# Substitutions in a minibinder against a histidine phosphatase family protein

The target is a histidine phosphatase family protein from the Terrabacteria group, possibly a single domain of it, and the binder is a 94-residue minibinder.

Target sequence: MELLLVRHALPVRVVNSATGVVTKPVLSSLGWRQARAVADWLAGTMPGGPPTEQVDAVYASTFSRARQTAEPLAERLDMEVRIEQGLDEYDSDESEYIPVEELKATGDSRWRDLVSGDAIPDLEMFTVQVVAGVDRIIAAHPGQRVVAFCHGGTIAAYMAHLLGLDRVFFFEAAYTSVNRVLAASTGERSLGSLNEIAHLQVAGVPTYLPDG

Starting binder sequence: SDDDEDDAEFLDEIDFDNITEDDFDTIIEQEFKDSNGDDIYVGLMNIKGFLFLEVDNPYDSELFFMPKKTRKKILKSVSKNNNVDLSEFIKALD

Co-folded model of the target and the binder:
């Protein structure tokens, strides 16, 4: 089977301009363009793109930003989005989410703590939960191709486990990047690819924020 | 409504967990270039009966709730802070 781990699209913070209170993030308009681009790419409906991937199931984490990113693909395939809690990111509250790209771009030192894992109170438990969630999906879909919408930390943690790396957050997954796991029926797992963003480049959708 | 500050208290009534792309009713939108040549997107939209201004740039992505009293103030602030001409957005409020 093949599992495609896709990072959620660019979220936007909802700011109450009268109070300054920040609420739970939703996808930005750019984020919806990114979600449509990966959906069209995988469904085979993008002009100049590849034929359909032949997707058998669509999953998302419990987080709104991941579920929203999954919806355009699920709609195109006439599928429901299945929820897998093991795909959840390490943040304790969705309303406190600040993208690492934003922290990095503004020079906020917290981005270094996040990418090193020092800001994660129980990184080992996070990794265990991610691996268990991914393993549940793989076990449920022998011989199939599955797309799972999740988070940068989730993808990095699983791939570090797969590769036997000590550094959990060893790479930065782009918004809507496709990251592939190949799972043999004999139990072997291998890295298929990391950080595929061709759908954004072909669609002319912005993919990256500048370094801070 | 003459009670724009009271409208701000109702923002929590929006079920952001169930917002879809079709809930975004864009009134006016435009892409600009900053001094570095990076794209800046500004969009004025209705979401679930409330007016919002979205500002996407390489450093930040924000969705500002637009109470009636503060609409022009927010547009002028965004125009100044990003060095972009939002005069057509101000006209769209009328």
């Amino acid at each position: 089977m093949e599992l495609l781990l896709v990072r959620h699209a660019l979220p936007v913070r909802v700011v109450n301009s009268a109070t300054g209170v920040v609420t739970k993030p939703v996808l930005s308009s750019l984020g919806w363009r990114q979600a449509r681009a990966v959906a069209d790419w995988l469904a085979g409906t993008m002009p100049g793109g590849p034929p359909t991937e032949q997707v058998d199931a669509v999953y998302a984490s419990t987080f709104s930003r991941a579920r929203q990113t999954a919806e355009p693909l699920a709609e195109r395939l006439d599928m429901e989005v299945r929820i897998e809690q093991g795909l959840d990111e390490y943040d304790s509250d969705e309303s406190e989410y600040i993208p690492v790209e934003e922290l990095k771009a503004t020079g906020d030192s917290r981005w270094r703590d996040l990418v090193s894992g020092d800001a994660i109170p129980d990184l080992e438990m996070f990794t265990v939960q991610v691996v268990a969630g991914v393993d549940r999906i793989i076990a449920a879909h022998p011989g199939q191709r599955v797309v799972a919408f999740c988070h940068g930390g989730t993808i990095a943690a699983y791939m570090a486990h797969l590769l036997g790396l000590d550094r959990v957050f060893f790479f930065e997954a782009a918004y809507t990047s496709v990251n592939r796991v190949l799972a043999a029926s004999t139990g072997e797992r291998s890295l298929g690819s990391l950080n595929e963003i061709a759908h954004l480049q072909v669609a002319g959708v912005p993919t990256y924020l500048p370094d801070g | 409504s003459d009670d724009d500050e009271d409208d701000a208290e109702f923002l929590d009534e929006i079920d952001f967990d169930n917002i879809t792309e079709d809930d975004f009713d864009t009134i006016i939108e435009q892409e600009f270039k900053d001094s570095n040549g990076d794209d800046i997107y500004v969009g004025l939209m209705n979401i679930k009966g409330f007016l919002f201004l979205e500002v996407d740039n390489p450093y930040d992505s924000e969705l500002f709730f637009m109470p009636k009293k503060t609409r022009k103030k927010i547009l002028k602030s965004v125009s100044k802070n990003n060095n972009v001409d939002l005069s057509e957005f101000i006209k769209a409020l009328d």

The target's site includes a strand from Arg13 to Val15 with its flanking loops, and a helix carrying Ser29, Leu30, Trp32, Arg33 and Arg36. Helical residues near Gln68 and Glu102 and the loop around Tyr208 complete it.

All structures and outcomes here are computed predictions, and none comes from an experiment. Each step substitutes binder residues in the best design so far, called the reference, and is compared with it.

## 1. Asp56 to His

Changing Asp56 to His, in the binder's third strand, is predicted to be strongly advantageous. The aspartate only grazes target Ser28 and Leu30, whereas the histidine packs against target Leu10 and Leu30. A largely neutral ring probably suits these leucines better than a carboxylate does. Nearby, binder Glu29 gains a salt bridge to target Arg33, though some packing is lost elsewhere. This design becomes the reference.

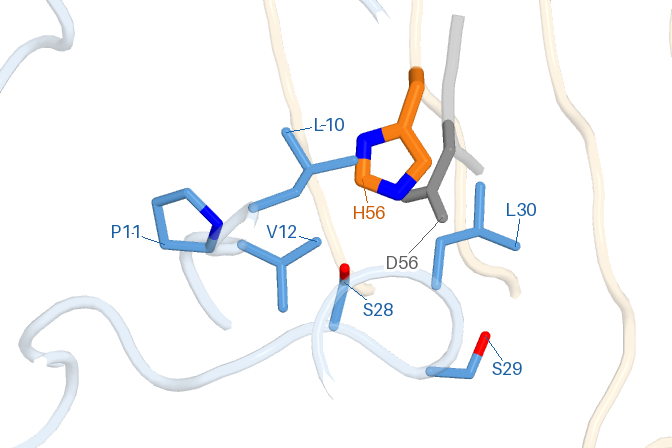
Asp56 to His near target Leu10, Ser28 and Leu30, with the old side chain gray, the new one orange and target residues blue. Dashes in these pictures mark polar contacts in a single prediction; a bond that most other predictions lack is treated as absent in the text.

## 2. Ile19 to Val and Phe24 to Ile

Together, the loop substitutions Ile19 to Val and Phe24 to Ile are predicted to be tolerated. Either residue at 19 merely brushes target Trp32 and Gln68. Phe24 rests on target Ser28, Ser29 and Trp32, while isoleucine hardly reaches Trp32, a loss with no evident cost here. The reference stands.

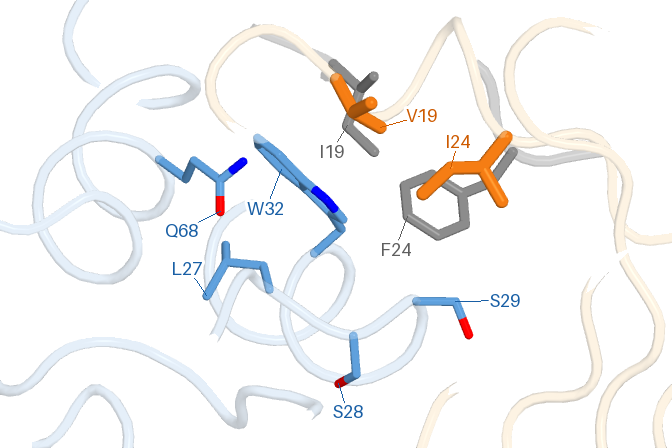
Ile19 to Val and Phe24 to Ile, with target Ser28, Ser29, Trp32 and Gln68.

## 3. Glu62 to Leu

The predicted effect of Glu62 to Leu, in the fourth strand, is neutral. Glutamate packs on target Val15, and leucine keeps that contact while adding target Arg13. The negative charge seems dispensable, but the extra packing brings no gain, so Glu62 stays.

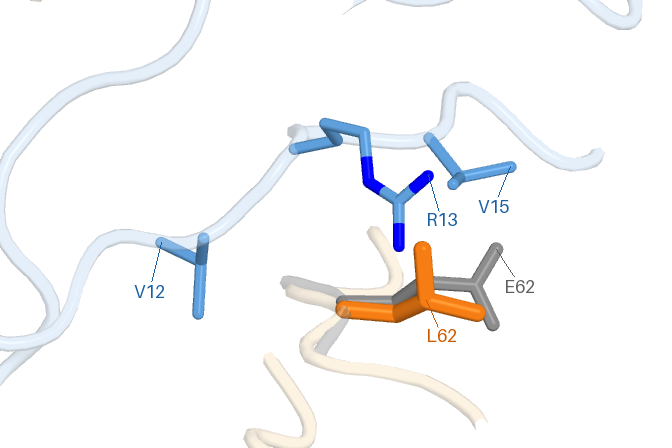
Glu62 to Leu beside target Arg13 and Val15.

## 4. Leu11 to Phe

With Leu11 to Phe in the first helix, the modelled interface neither improves nor deteriorates. Leucine has no consistent target contact in the reference, while the larger ring reaches target Val14, Asn16 and Thr23. These added contacts do not yield a better design, and the substitution is dropped.

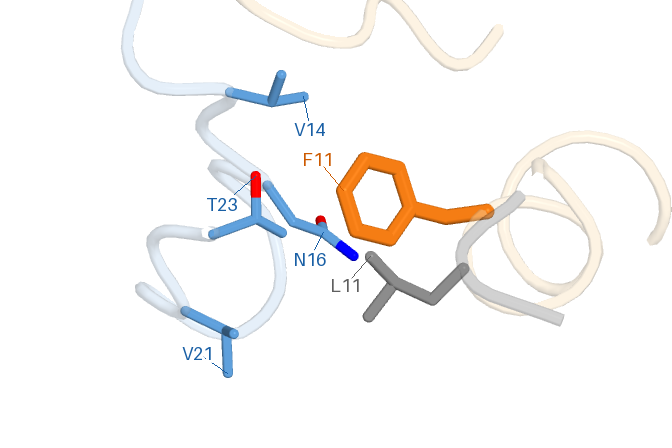
Leu11 to Phe near target Val14, Asn16 and Thr23.

## 5. Phe10 to Leu and Glu21 to Asp

Combining Phe10 to Leu with Glu21 to Asp is predicted to be tolerated. Helix position 10 makes no lasting target contact in either form. At loop position 21, the shorter aspartate preserves both the packing on target Trp32 and Arg36 and the salt bridge to Arg36, which fits the unchanged outcome. Neither substitution is kept.

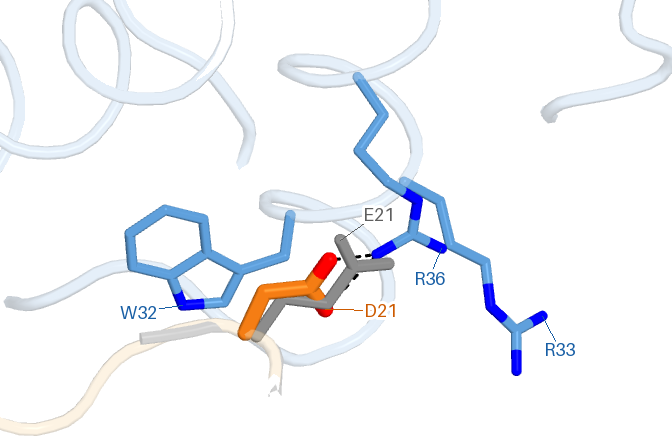
Glu21 to Asp facing target Trp32, Arg33 and Arg36.

## 6. His56 to Phe

The modelled interface deteriorates with His56 to Phe. Phenylalanine retains target Leu10 and Leu30, adds packing on target Ser28 and Tyr208, and forms a backbone hydrogen bond to Tyr208. However, binder Tyr41 leaves target Leu30, binder Phe24 leaves target Ser28, and the salt bridge from binder Glu29 to target Arg33 disappears. The bulkier ring may gain its contacts at its neighbours' expense. His56 remains.

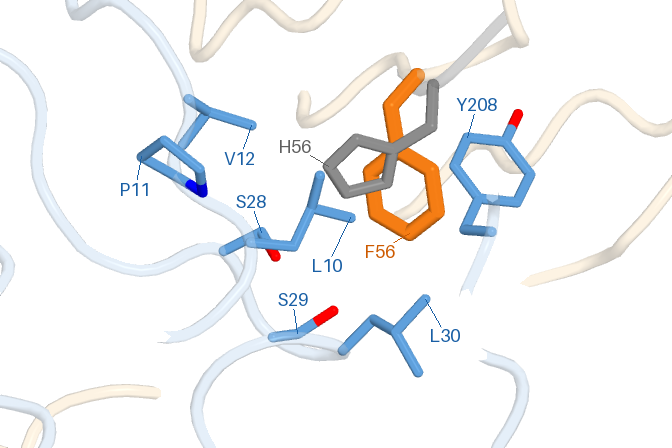
His56 to Phe among target Leu10, Ser28, Leu30 and Tyr208.

## 7. Glu21 to Ile and Glu62 to Leu

Glu21 to Ile, paired with Glu62 to Leu, has a neutral predicted effect. Ile21 gives up the salt bridge to target Arg36 but packs on target Trp32, Arg33 and Arg36, and Leu62 again covers target Arg13 and Val15. Nonpolar contact with the tryptophan and the arginine stems may make up for the lost charge pair. The reference is unchanged.

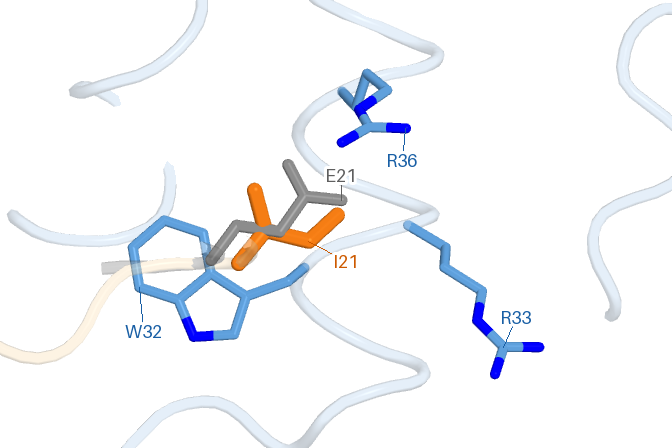
Glu21 to Ile against target Trp32, Arg33 and Arg36.

## 8. Tyr41 to Arg

Tyr41 to Arg, in the second strand, is predicted to be damaging. Tyrosine packs against target Leu30 and Tyr208. Arginine loses that packing and puts a positive charge near target Arg33, while binder His56 also slips off Leu30. Repulsion and poorer coverage of the leucine are both plausible causes. Tyr41 is retained.

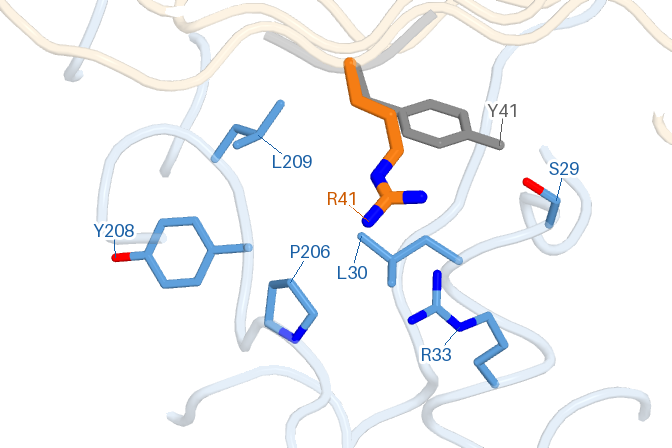
Tyr41 to Arg near target Leu30, Arg33 and Tyr208.

## 9. His56 to Asn and Glu62 to Leu

The predicted effect of His56 to Asn with Glu62 to Leu is strongly negative. Asparagine only skims target Leu10, Ser28, Ser29 and Leu30, and the neighbouring contacts lost in step 6 vanish again. Leu62 packs on target Arg13 instead of Val15. Since Leu62 alone is tolerated, Asn56 is the likelier cause: like aspartate, it seems too small and polar to cover the leucines. Both substitutions are discarded.

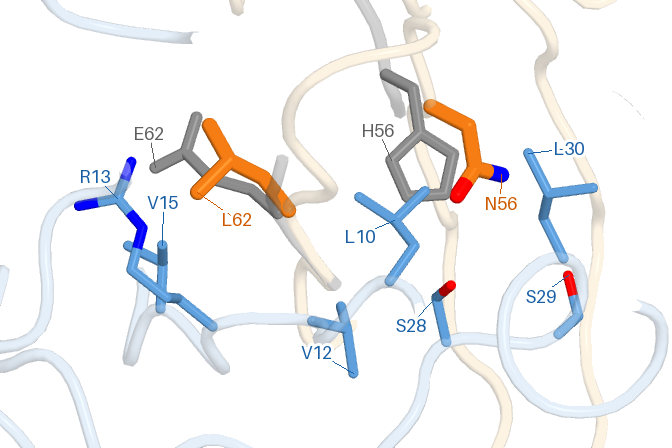
His56 to Asn and Glu62 to Leu, with target Leu10, Arg13, Val15 and Leu30.

## 10. Glu54 to Phe and His56 to Arg

With Glu54 to Phe and His56 to Arg, both in the third strand, the modelled interface deteriorates sharply. The binder can no longer be placed reliably, so the new contacts are unknown. In the reference, Glu54 hydrogen-bonds to the side chain and backbone of target Ser29. Phenylalanine cannot make those bonds, and arginine brings a charge to the leucine patch, but the two effects cannot be separated. The reference holds.

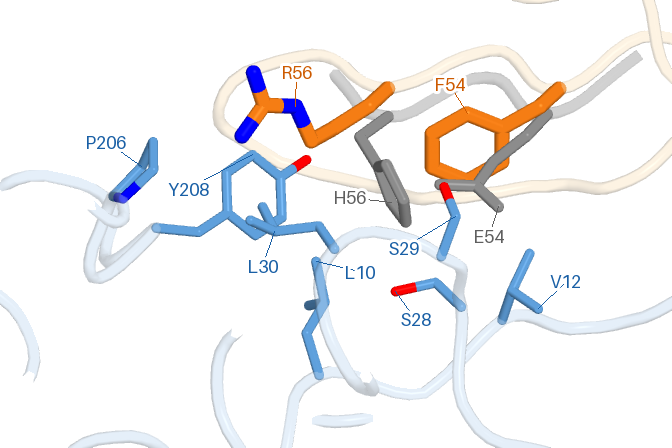
Glu54 to Phe and His56 to Arg, with target Leu10, Ser28, Ser29 and Leu30.

## 11. Phe16 to Leu and Glu54 to Gln

Phe16 to Leu and Glu54 to Gln are predicted to be tolerated together. In its loop, Leu16 keeps the packing on target Val14 and Val26 and the backbone hydrogen bond to target Gln68. Gln54 preserves the hydrogen bonds to target Ser29, while its packing shifts from Ser28 and Ser29 to Val12 and Ser28. Hydrogen bonding may therefore matter more than charge at 54. Neither substitution is carried forward.

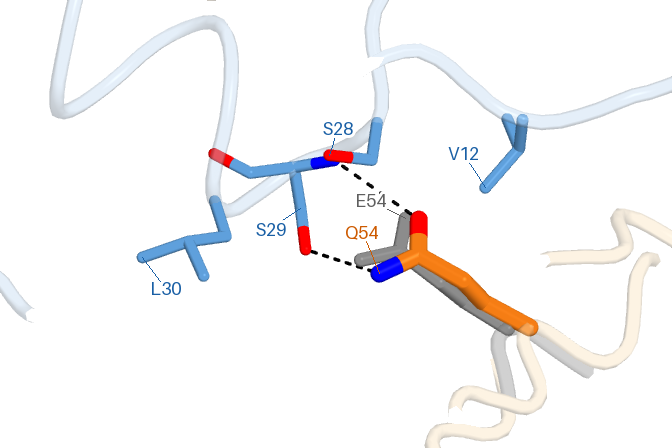
Glu54 to Gln beside target Val12, Ser28 and Ser29.

## 12. Glu9 to Ala and Ser61 to Asn

The modelled interface improves when Glu9 to Ala is combined with Ser61 to Asn. Helix position 9 has no stable target contact before or after. In the fourth strand, Asn61 keeps serine's backbone hydrogen bonds to target Arg13 and Glu102, loses its packing on target Val12, and adds a side-chain hydrogen bond to Glu102. An amide is a suitable donor for that carboxylate, but neither substitution is tested alone, so the credit belongs to the pair. This design is the new reference.

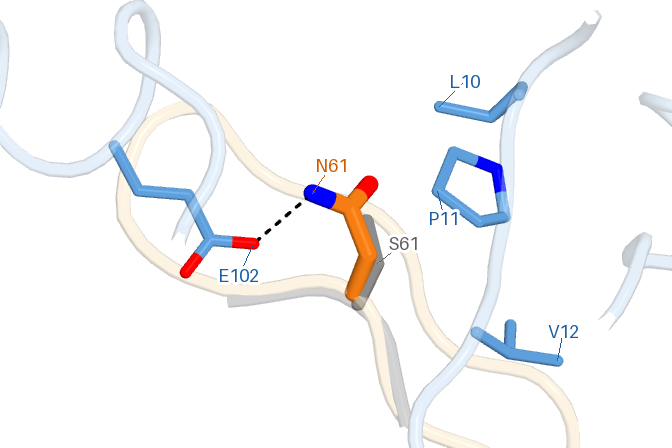
Ser61 to Asn near target Val12 and Glu102.

## 13. Thr26 to Ile

Thr26 to Ile, in the first strand, has no clear predicted effect. Threonine makes only glancing contact with target Arg33, and isoleucine does the same with Arg33 and Ser29. The position appears too peripheral for added hydrophobicity to count, and Thr26 stays.

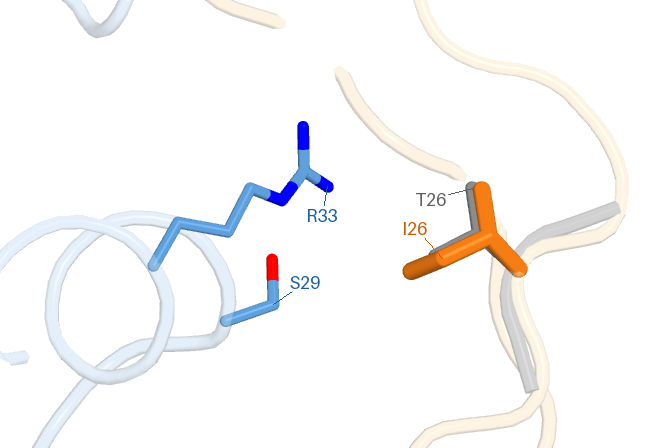
Thr26 to Ile near target Ser29 and Arg33.

## 14. Phe24 to Leu

For Phe24 to Leu, the predicted effect is negative. Leucine still packs on target Ser29 and Trp32 but loses Ser28. Yet isoleucine loses more contact in step 2 without penalty, albeit alongside Val19 and on an earlier reference, so contacts alone do not explain this result. Phe24 is kept.

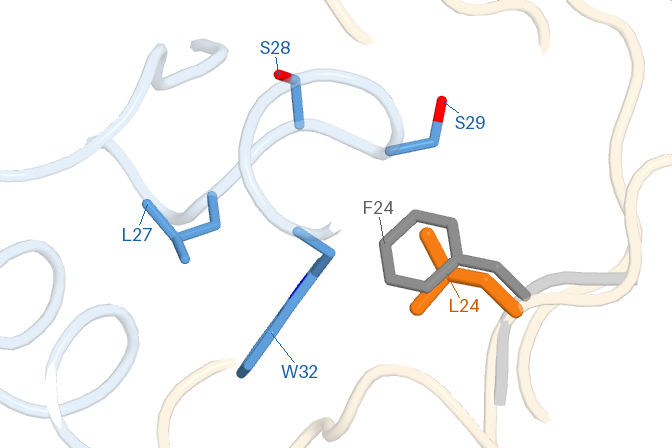
Phe24 to Leu beside target Ser28, Ser29 and Trp32.

## 15. Tyr59 to Asp

The loop substitution Tyr59 to Asp is predicted to be tolerated. Tyrosine lies against target Ala105 and Thr106, whereas aspartate only brushes these and Glu102. The ring's packing apparently contributes little, and the reference is unchanged.

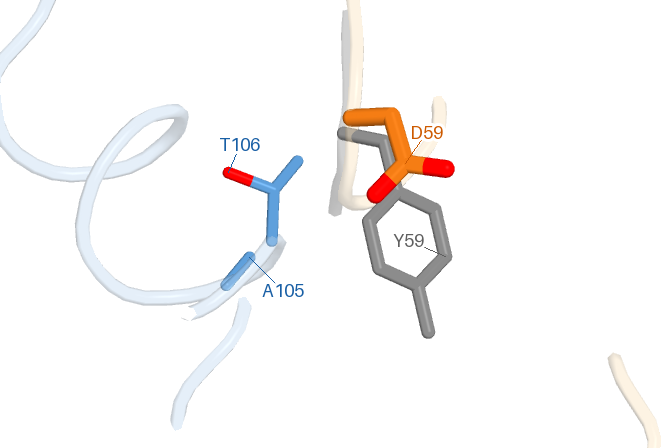
Tyr59 to Asp near target Ala105 and Thr106.

## 16. Ile19 to Met and Pro58 to Phe

Ile19 to Met with Pro58 to Phe leaves the modelled interface about as good as before. Met19 remains at the fringe of target Trp32 and Gln68. Loop residue Pro58 scarcely meets target Glu101, Glu102 and Ala105, while phenylalanine packs on target Ala105 and Pro210. Binder Asp17 loses its salt bridge to target Lys24, which may offset the new packing. The pair is not adopted.

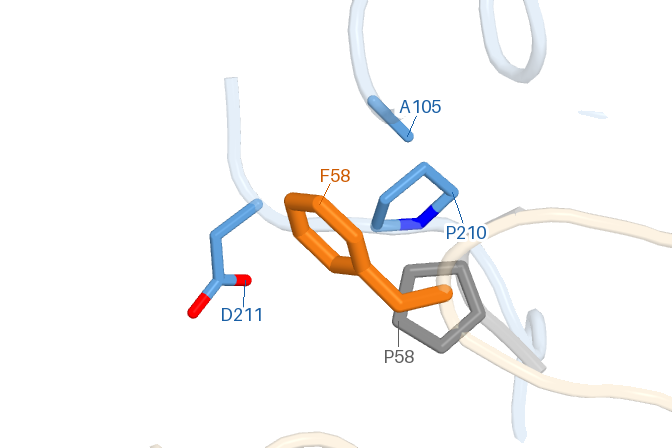
Pro58 to Phe near target Ala105, Pro210 and Asp211.

## The final design and what the target wants

The best design is the reference from step 12, carrying Glu9 to Ala, Asp56 to His and Ser61 to Asn. It is predicted to be far better than the start, with a confidently modelled interface.

Final binder sequence: SDDDEDDAAFLDEIDFDNITEDDFDTIIEQEFKDSNGDDIYVGLMNIKGFLFLEVHNPYDNELFFMPKKTRKKILKSVSKNNNVDLSEFIKALD

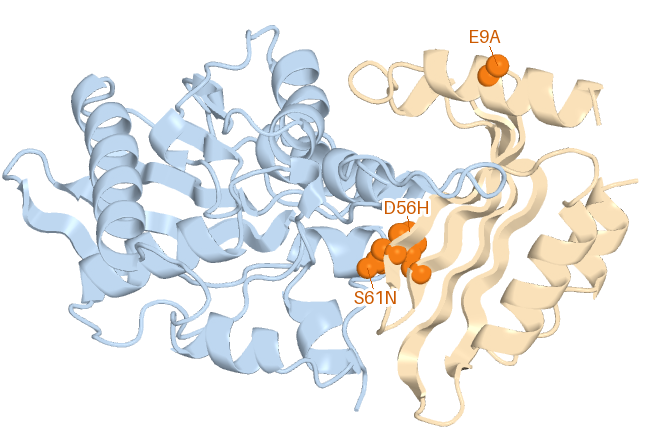
The final complex, with the target pale blue, the binder pale orange and the side chains that differ from the start as orange spheres.

The predictions favor, above all, good coverage of target Leu10 and Leu30. Histidine is the best residue tried at binder position 56: aspartate and asparagine seem to pack too little, and phenylalanine appears to disturb its neighbours. Beside it, tyrosine at 41 covers target Leu30 and Tyr208, and arginine there, close to target Arg33, is best avoided. Position 54 appears to need a hydrogen-bonding partner for target Ser29, either glutamate or glutamine; phenylalanine there combined with Arg56 is strongly disfavored.

Binder residues 61, 63 and 65 pair through their backbones with target Arg13 and Val15, and asparagine at 61, favored together with Ala9, also bonds to target Glu102. Elsewhere, the models support a hydrophobic residue at 16 against target Val14 and Val26, and phenylalanine over leucine at 24 against target Trp32. Positions 21 and 62 accept acidic or aliphatic side chains, while the substitutions tried at 11, 19, 26, 58 and 59 bring no predicted gain, even when they add contacts.